# Mutating a helical minibinder against a putative bacterial protease/amidase

Target, a putative intracellular protease/amidase from bacteria: MTVAVAFLQPGWADWEAGQVLPALREYYGVQIEIATPDGEPQTSIGGVLAAADYKFSDPVLADADVFLLIGSDAWTEYKDEALFSLLRQVLADGKVVGAICAGTVAAARAGLLAGRAHTSNDRDWLAKTAPGYAGADGYVDSPKAVTDGRLVTAPGSAPATFSAAICRLVAPEGKHDEYLAMFAREFQD

Starting binder, 87 residues: MKLSEEERRELRRQANRALRKQYRELMRKMMEKHGHKVSPSSESPRAFERDKKRFLRNLSEEQRAEAYQIRKQLRRELDRLLDALDR

The predicted pose of the binder on its target:
Amino acid sequence: MTVAVAFLQPGWADWEAGQVLPALREYYGVQIEIATPDGEPQTSIGGVLAAADYKFSDPVLADADVFLLIGSDAWTEYKDEALFSLLRQVLADGKVVGAICAGTVAAARAGLLAGRAHTSNDRDWLAKTAPGYAGADGYVDSPKAVTDGRLVTAPGSAPATFSAAICRLVAPEGKHDEYLAMFAREFQD
Amino acid sequence: MKLSEEERRELRRQANRALRKQYRELMRKMMEKHGHKVSPSSESPRAFERDKKRFLRNLSEEQRAEAYQIRKQLRRELDRLLDALDR
Repeated sequence: MTVAVAFLQPGWADWEAGQVLPALREYYGVQIEIATPDGEPQTSIGGVLAAADYKFSDPVLADADVFLLIGSDAWTEYKDEALFSLLRQVLADGKVVGAICAGTVAAARAGLLAGRAHTSNDRDWLAKTAPGYAGADGYVDSPKAVTDGRLVTAPGSAPATFSAAICRLVAPEGKHDEYLAMFAREFQD
Repeated sequence: MKLSEEERRELRRQANRALRKQYRELMRKMMEKHGHKVSPSSESPRAFERDKKRFLRNLSEEQRAEAYQIRKQLRRELDRLLDALDR
């Protein structure tokens, strides 16, 4: 059973979770689990209350396969080393880590961006918000998700390419072009 | 014999779905073992997920180890199934 954990802070971004989670669950049969900082429910930007399966510090999370840092402004103040240590360990173990929007601040503070191509909402914003983060030379100014090994990073405006990039790492045999084409149709004449 | 990319995707999806059903049953038995009365997921999926989430938030150290072993067992089974597909 493949397991993905979504890390949801207070004020989590609905559109960033709303593409990748159903894609993993419905197209690839992945079990979705929710972690929140203290294990209590968290309200999204859109007012949706998400109940948690785990808190961020639960050791059982290390056995998941995919780790998704969903954007929220709360990441800018989040400094708990227990989560950052977990993320370093699972990425080193070859598991998938995705960070989108302000979730990339958590990835920067955890040291995941060192030696890896990555992106965020804005180069200068990330550098200011995670001062001195290792790997700033690897920043790619991209409107789409950036993949480097088992790490996917994206601006909050790129939920579709973030979703496709995560799914590609989970199931290389997948129909990622068909997935992206489905969401791209509304932007075409 | 080599499967197409579409056949491999569908088999992965089917394997994950089957193991997810087994996971729910194993979790139901674990919750009952620890004194929680739980409907089978096939009868009330919403009630089961609510009860499971409440149970998982309040795990003892022993219960966390037990939940970990259930997930580990099913991950190993997926790996075996996918390994067989590559033959």

In the starting model, binder helix 1 ran along the target's E26 to Q31 stretch, also reaching its N-terminus (M1, T2) and a loop near its C-terminus (A171 to K175). Helix 2 rested on the target's A51 to Y54 loop. Helix 3 covered V60 and the nearby acids E33, D58 and D63, and met M1 as well.

All structures and outcomes here are a model's predictions, plausible but untested by experiment. Each variant was built on the best design so far, called the reference, and compared with it. Mutations always refer to the binder.

## Helices 1 and 2 at the target's E26, D53 and M1

The first variant combined R17L with L56E and scored far below the reference, the starting design. Binder R17 had formed a salt bridge with target E26, while L56 had rested against target D53 and Y54. The variant could not be placed reliably on the target. Leucine cannot pair with an acid, and a glutamate next to D53 might be repelled, but the two effects were not separated.

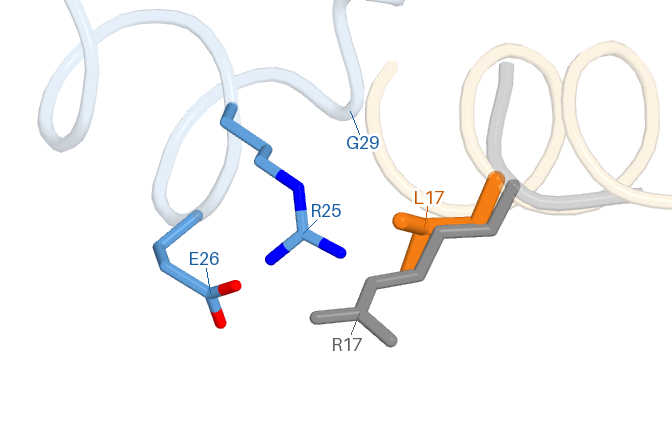
R17L overlaid on the reference pose near target R25, E26 and G29, with the old side chain in gray, the new one in orange and target residues in blue. Each close-up shows one of several predicted models, with close polar atoms joined by dashes; the discussion ignores those that don't recur across predictions.

L19M was predicted to be strongly deleterious. Binder L19, on helix 1, had leaned against target M1, and with methionine there the model found no dependable binding arrangement. Both side chains are hydrophobic, so the loss may reflect the swap of a branched shape for a longer, more flexible one.

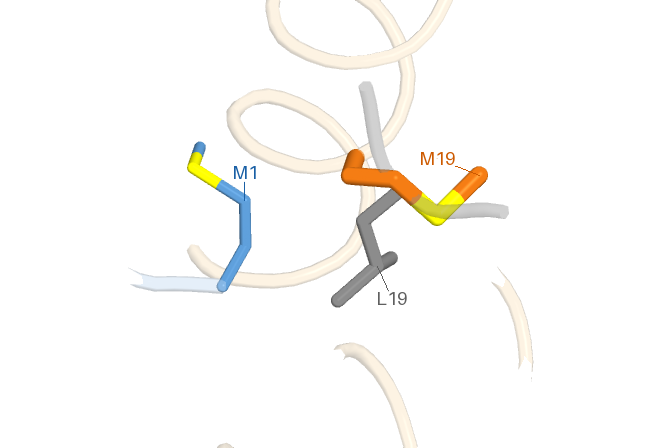
L19M beside target M1.

L19A also scored below the reference, though less severely, and again the docking was uncertain. Alanine is probably too short to cover target M1. With a longer and a shorter side chain both losing, the particular shape of leucine seemed to matter, although the contacts did not explain why methionine cost more.

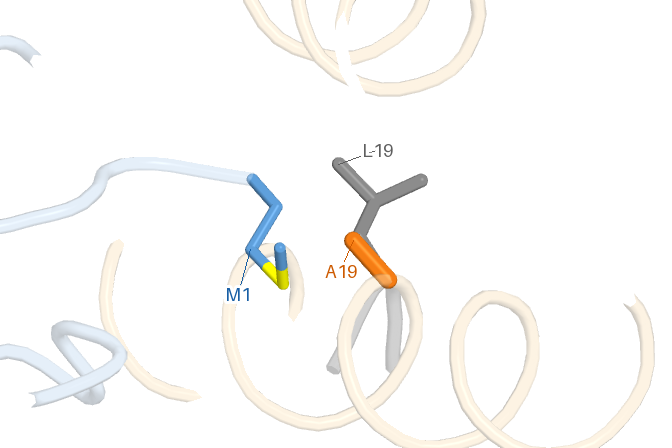
L19A and the neighboring target M1.

## Helix 3 at V60 and the acidic patch, helix 1 at Y28

Y68I, on helix 3, scored above the reference and replaced it. The tyrosine had touched target V60 and D63, whereas isoleucine touched only V60. A compact aliphatic side chain is a natural partner for valine and may have let the helices seat differently: binder R64 now reached V60 too, and R57 met target G39 and hydrogen-bonded to the backbone of A52.

Meanwhile, binder R20 lost its hydrogen bond to the target's V30 backbone, and R17 lost its salt bridge with E26. That bridge was apparently dispensable, at least in this setting.

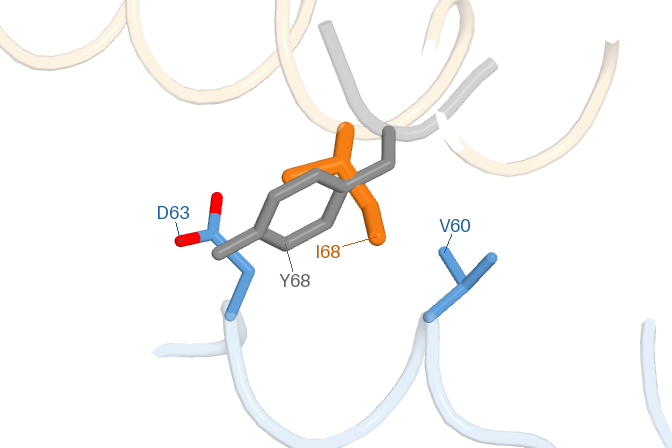
Y68I with target V60 and D63.

Together, R9F and R13F were predicted to be neutral, and they were not kept. These helix 1 arginines had hydrogen-bonded to the target backbone, R9 at Y27 and R13 at E26, while lying against the target's tyrosines. The phenylalanines gave up those bonds but made broad nonpolar contact, F9 with target Y28, A171, E173 and G174, and F13 with Y27, Y28 and G29.

Elsewhere, binder E6 gained a salt bridge with target K175, R20 bonded to the backbone of R25, and Y23 reached Q31. The new contacts may simply have offset the lost ones.

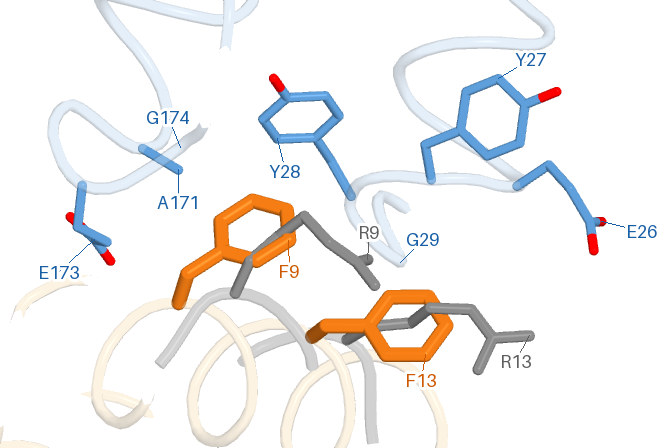
R9F and R13F among target E26 to G29, A171, E173 and G174.

With R71I, the design scored far below the reference. From helix 3, R71 had made a salt bridge with target E33, hydrogen-bonded to Y54 and lain against V60. No trustworthy complex emerged for the variant. Isoleucine might suit the valine, but it is short and offers nothing to either polar partner.

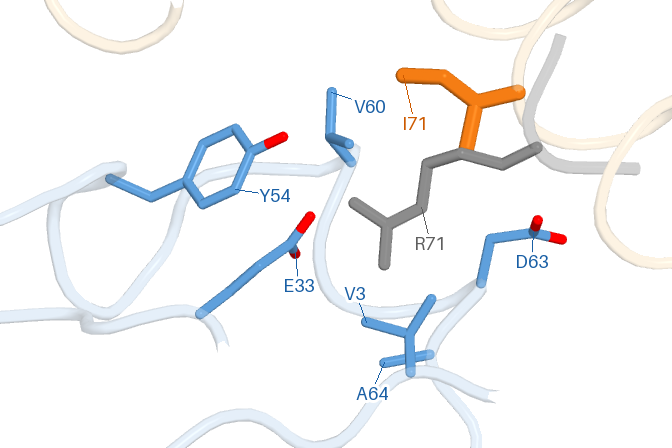
R71I overlaid on the reference pose, with target E33, Y54, V60 and D63.

R75K, one turn further along helix 3, was predicted to be beneficial and joined Y68I in the reference. Lysine preserved the arginine's salt bridge with target D65 and added a hydrogen bond to the backbone of D63, despite sitting near the like-charged target K95. Its smaller charged tip may have fitted this spot more easily. Farther away, binder E6 touched target K175, and binder E49 was no longer close to the similarly acidic target D53.

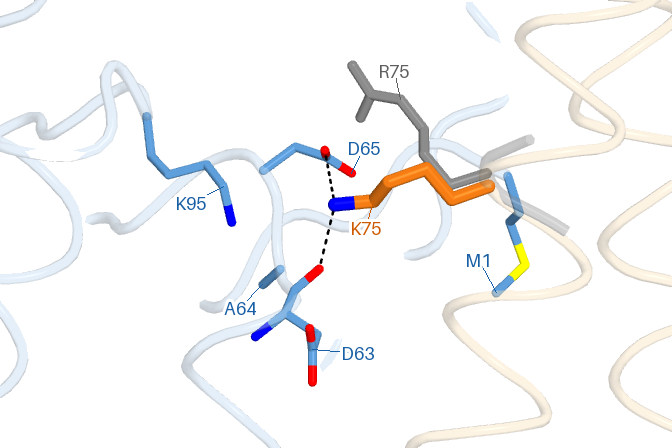
R75K near target D63, A64, D65 and K95.

## Helices 1 and 3 around E173 and the target's N-terminus

The pairing of R12K with L19M scored far below the reference and left the binding mode unresolved. Binder R12 had rested on target A171 and formed a salt bridge with E173, which lysine could in principle also do. Since L19M, at target M1, had already caused a large drop on its own, this variant said little about lysine at position 12.

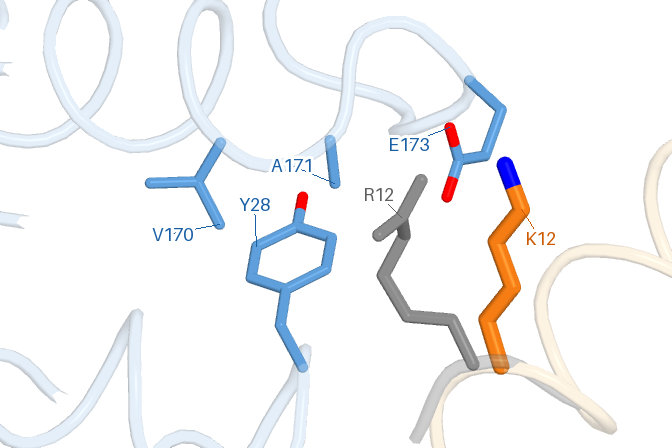
R12K overlaid on the reference pose by target Y28, V170, A171 and E173.

K75W plus L78N was predicted to be strongly deleterious. Binder K75 had engaged target D63 and D65, and L78 had covered M1 and T2. The model could not settle on a placement for this variant. Tryptophan removed the charge facing an aspartate, and asparagine put a polar amide against a methionine, so either mutation could have been responsible.

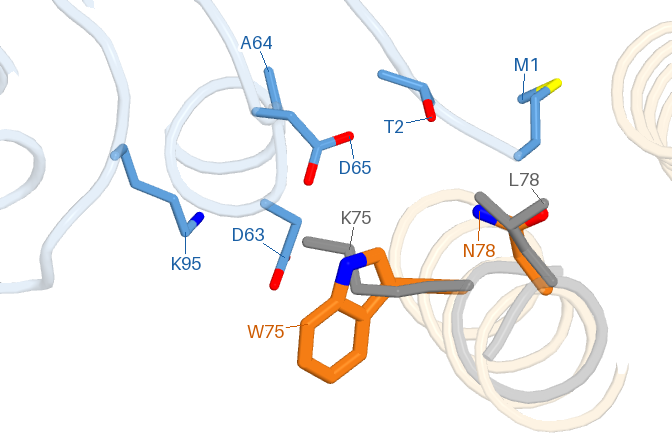
K75W and L78N overlaid on the reference pose, with target M1, T2, D63, D65 and K95.

L74A, made alone, scored far below the reference, with no reliable docking. On helix 3, L74 had held target M1 through both packing and a backbone-to-backbone hydrogen bond. Alanine retains the backbone groups, so the missing hydrophobic bulk was the likelier cause. As at binder position 19, trimming a leucine beside M1 was costly.

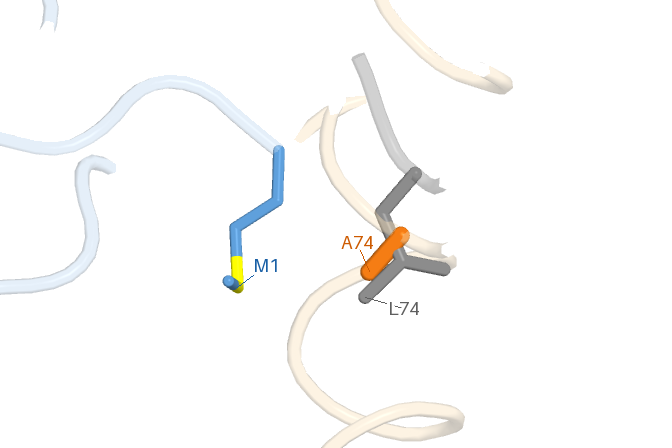
L74A next to target M1.

## The end of helix 2 and the E33 contact

For N58G, the prediction was strongly deleterious. Neither the asparagine nor the glycine at this helix 2 position touched the target consistently, so contacts did not explain the result. One possibility is that glycine loosened the end of the helix, which carries the interface residues L56 and R57.

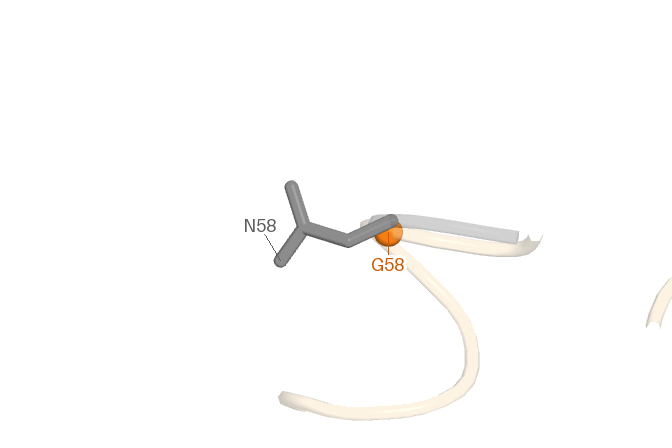
N58G, with no target residue near enough to be drawn.

R71Y scored far below the reference, and its position on the target was uncertain. Tyrosine has more reach than isoleucine and can donate a hydrogen bond, but it cannot reproduce the arginine's salt bridge with target E33. Its rigid ring may also fit poorly between target Y54 and V60. The results for both replacements suggested that this site called for a long, positively charged side chain.

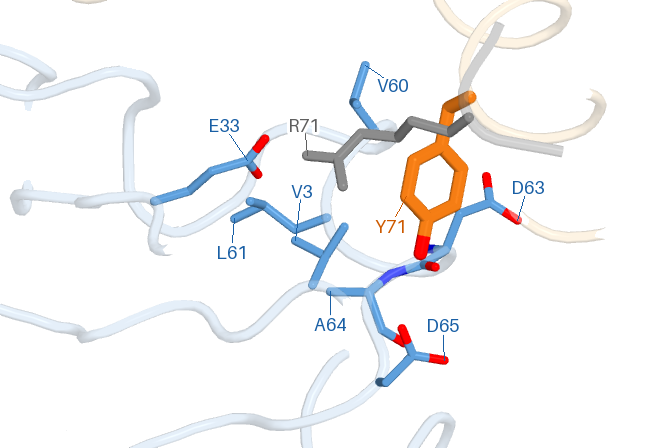
R71Y overlaid on the reference pose, with target V3, E33, V60 and D63.

## Helix 1 along the target's tyrosines and C-terminal loop

R13Y scored about level with the reference, so the arginine stayed. The tyrosine lost the hydrogen bond to the target's E26 backbone but lay across E26, Y27, Y28 and G29. Binder R12 picked up contact with target Y28, while R9 lost touch with G174. In line with the phenylalanine pair, an aromatic ring seemed an even trade for arginine on this surface.

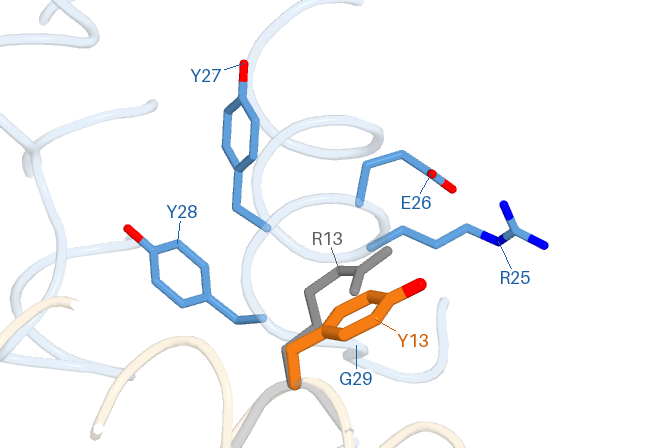
R13Y against target R25 to G29.

E5N and R8K, introduced together near the start of helix 1, were predicted to be beneficial, and both entered the reference. Each position touched target E173 before and after. Replacing binder E5 with a neutral amide plausibly eased repulsion from that glutamate, while lysine kept the positive charge at position 8. Neither mutation was tried alone, so neither could be credited. The other shifts did not account for the gain: binder R9 left target G174, and binder E49 returned close to target D53.

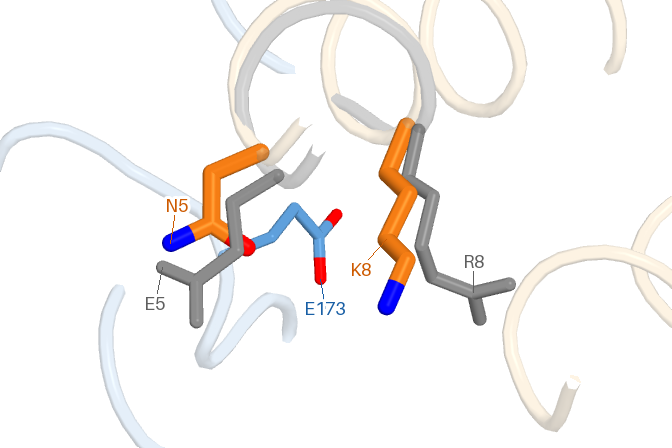
E5N and R8K beside target E173.

The variant carrying R12Q and K72R scored below the reference and was dropped. Binder R12 had touched target Y28 and A171 and formed a salt bridge with E173. Glutamine kept the A171 contact and hydrogen-bonded to the backbone of V170, but lost the others, and binder K8 also came away from E173.

On helix 3, K72 had only grazed target D63, whereas R72 lay against it and made a salt bridge. The weakened hold around E173 may have outweighed that addition, though the mutations were not tested separately.

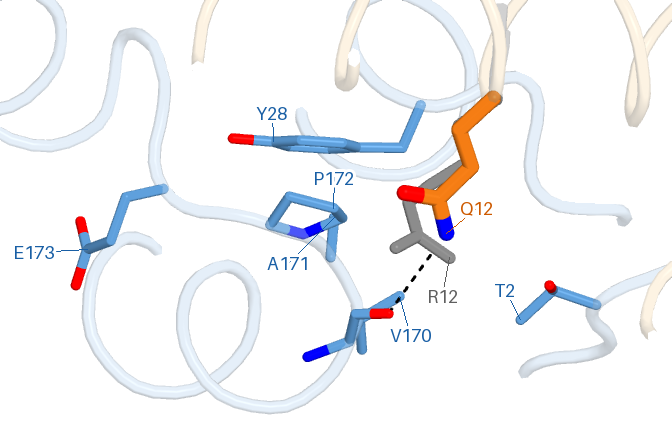
R12Q with target Y28 and V170 to E173.

## The resulting interface

The best design carried E5N, R8K, Y68I and R75K. It scored far above the start, and its interface was modelled with confidence.

Final binder: MKLSNEEKRELRRQANRALRKQYRELMRKMMEKHGHKVSPSSESPRAFERDKKRFLRNLSEEQRAEAIQIRKQLKRELDRLLDALDR

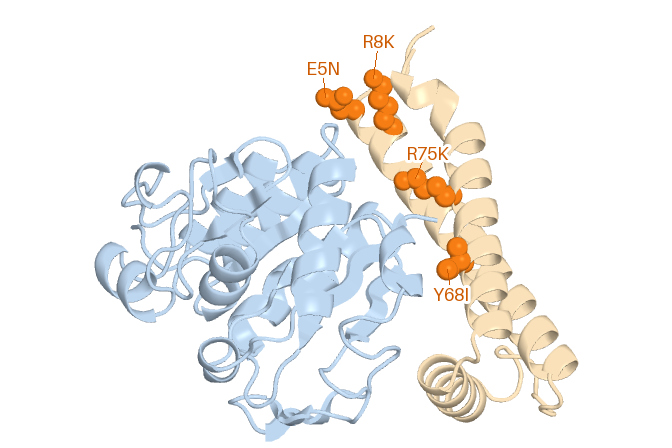
The final complex, with the target in pale blue, the binder in pale orange and the side chains that differ from the start as orange spheres.

The predictions favored a hydrophobic enclosure around target M1, built from binder L19, Y23, L74 and L78, with leucine preferred at 19 and 74. Against target V60, compact I68 did better than tyrosine. The target's acids were best met by positive side chains: arginine at 71 for E33, lysine at 75 for D65, and probably arginine at 12 for E173. Near E173, neutral N5 and basic K8 were favored as a pair.

Binder N16 and R20 also hydrogen-bonded to the target backbone, and R64 paired with D58, but these were never varied. Position 13 was tolerant, accepting an aromatic ring over the target's tyrosines, as did position 9 when the two changed together.

The predictions argued against shrinking or reshaping the leucines beside M1, putting an uncharged residue at 71, or placing glycine at 58. With less certainty, because they came only in pairs, they also disfavored an acid at 56, tryptophan at 75 and a polar residue at 78.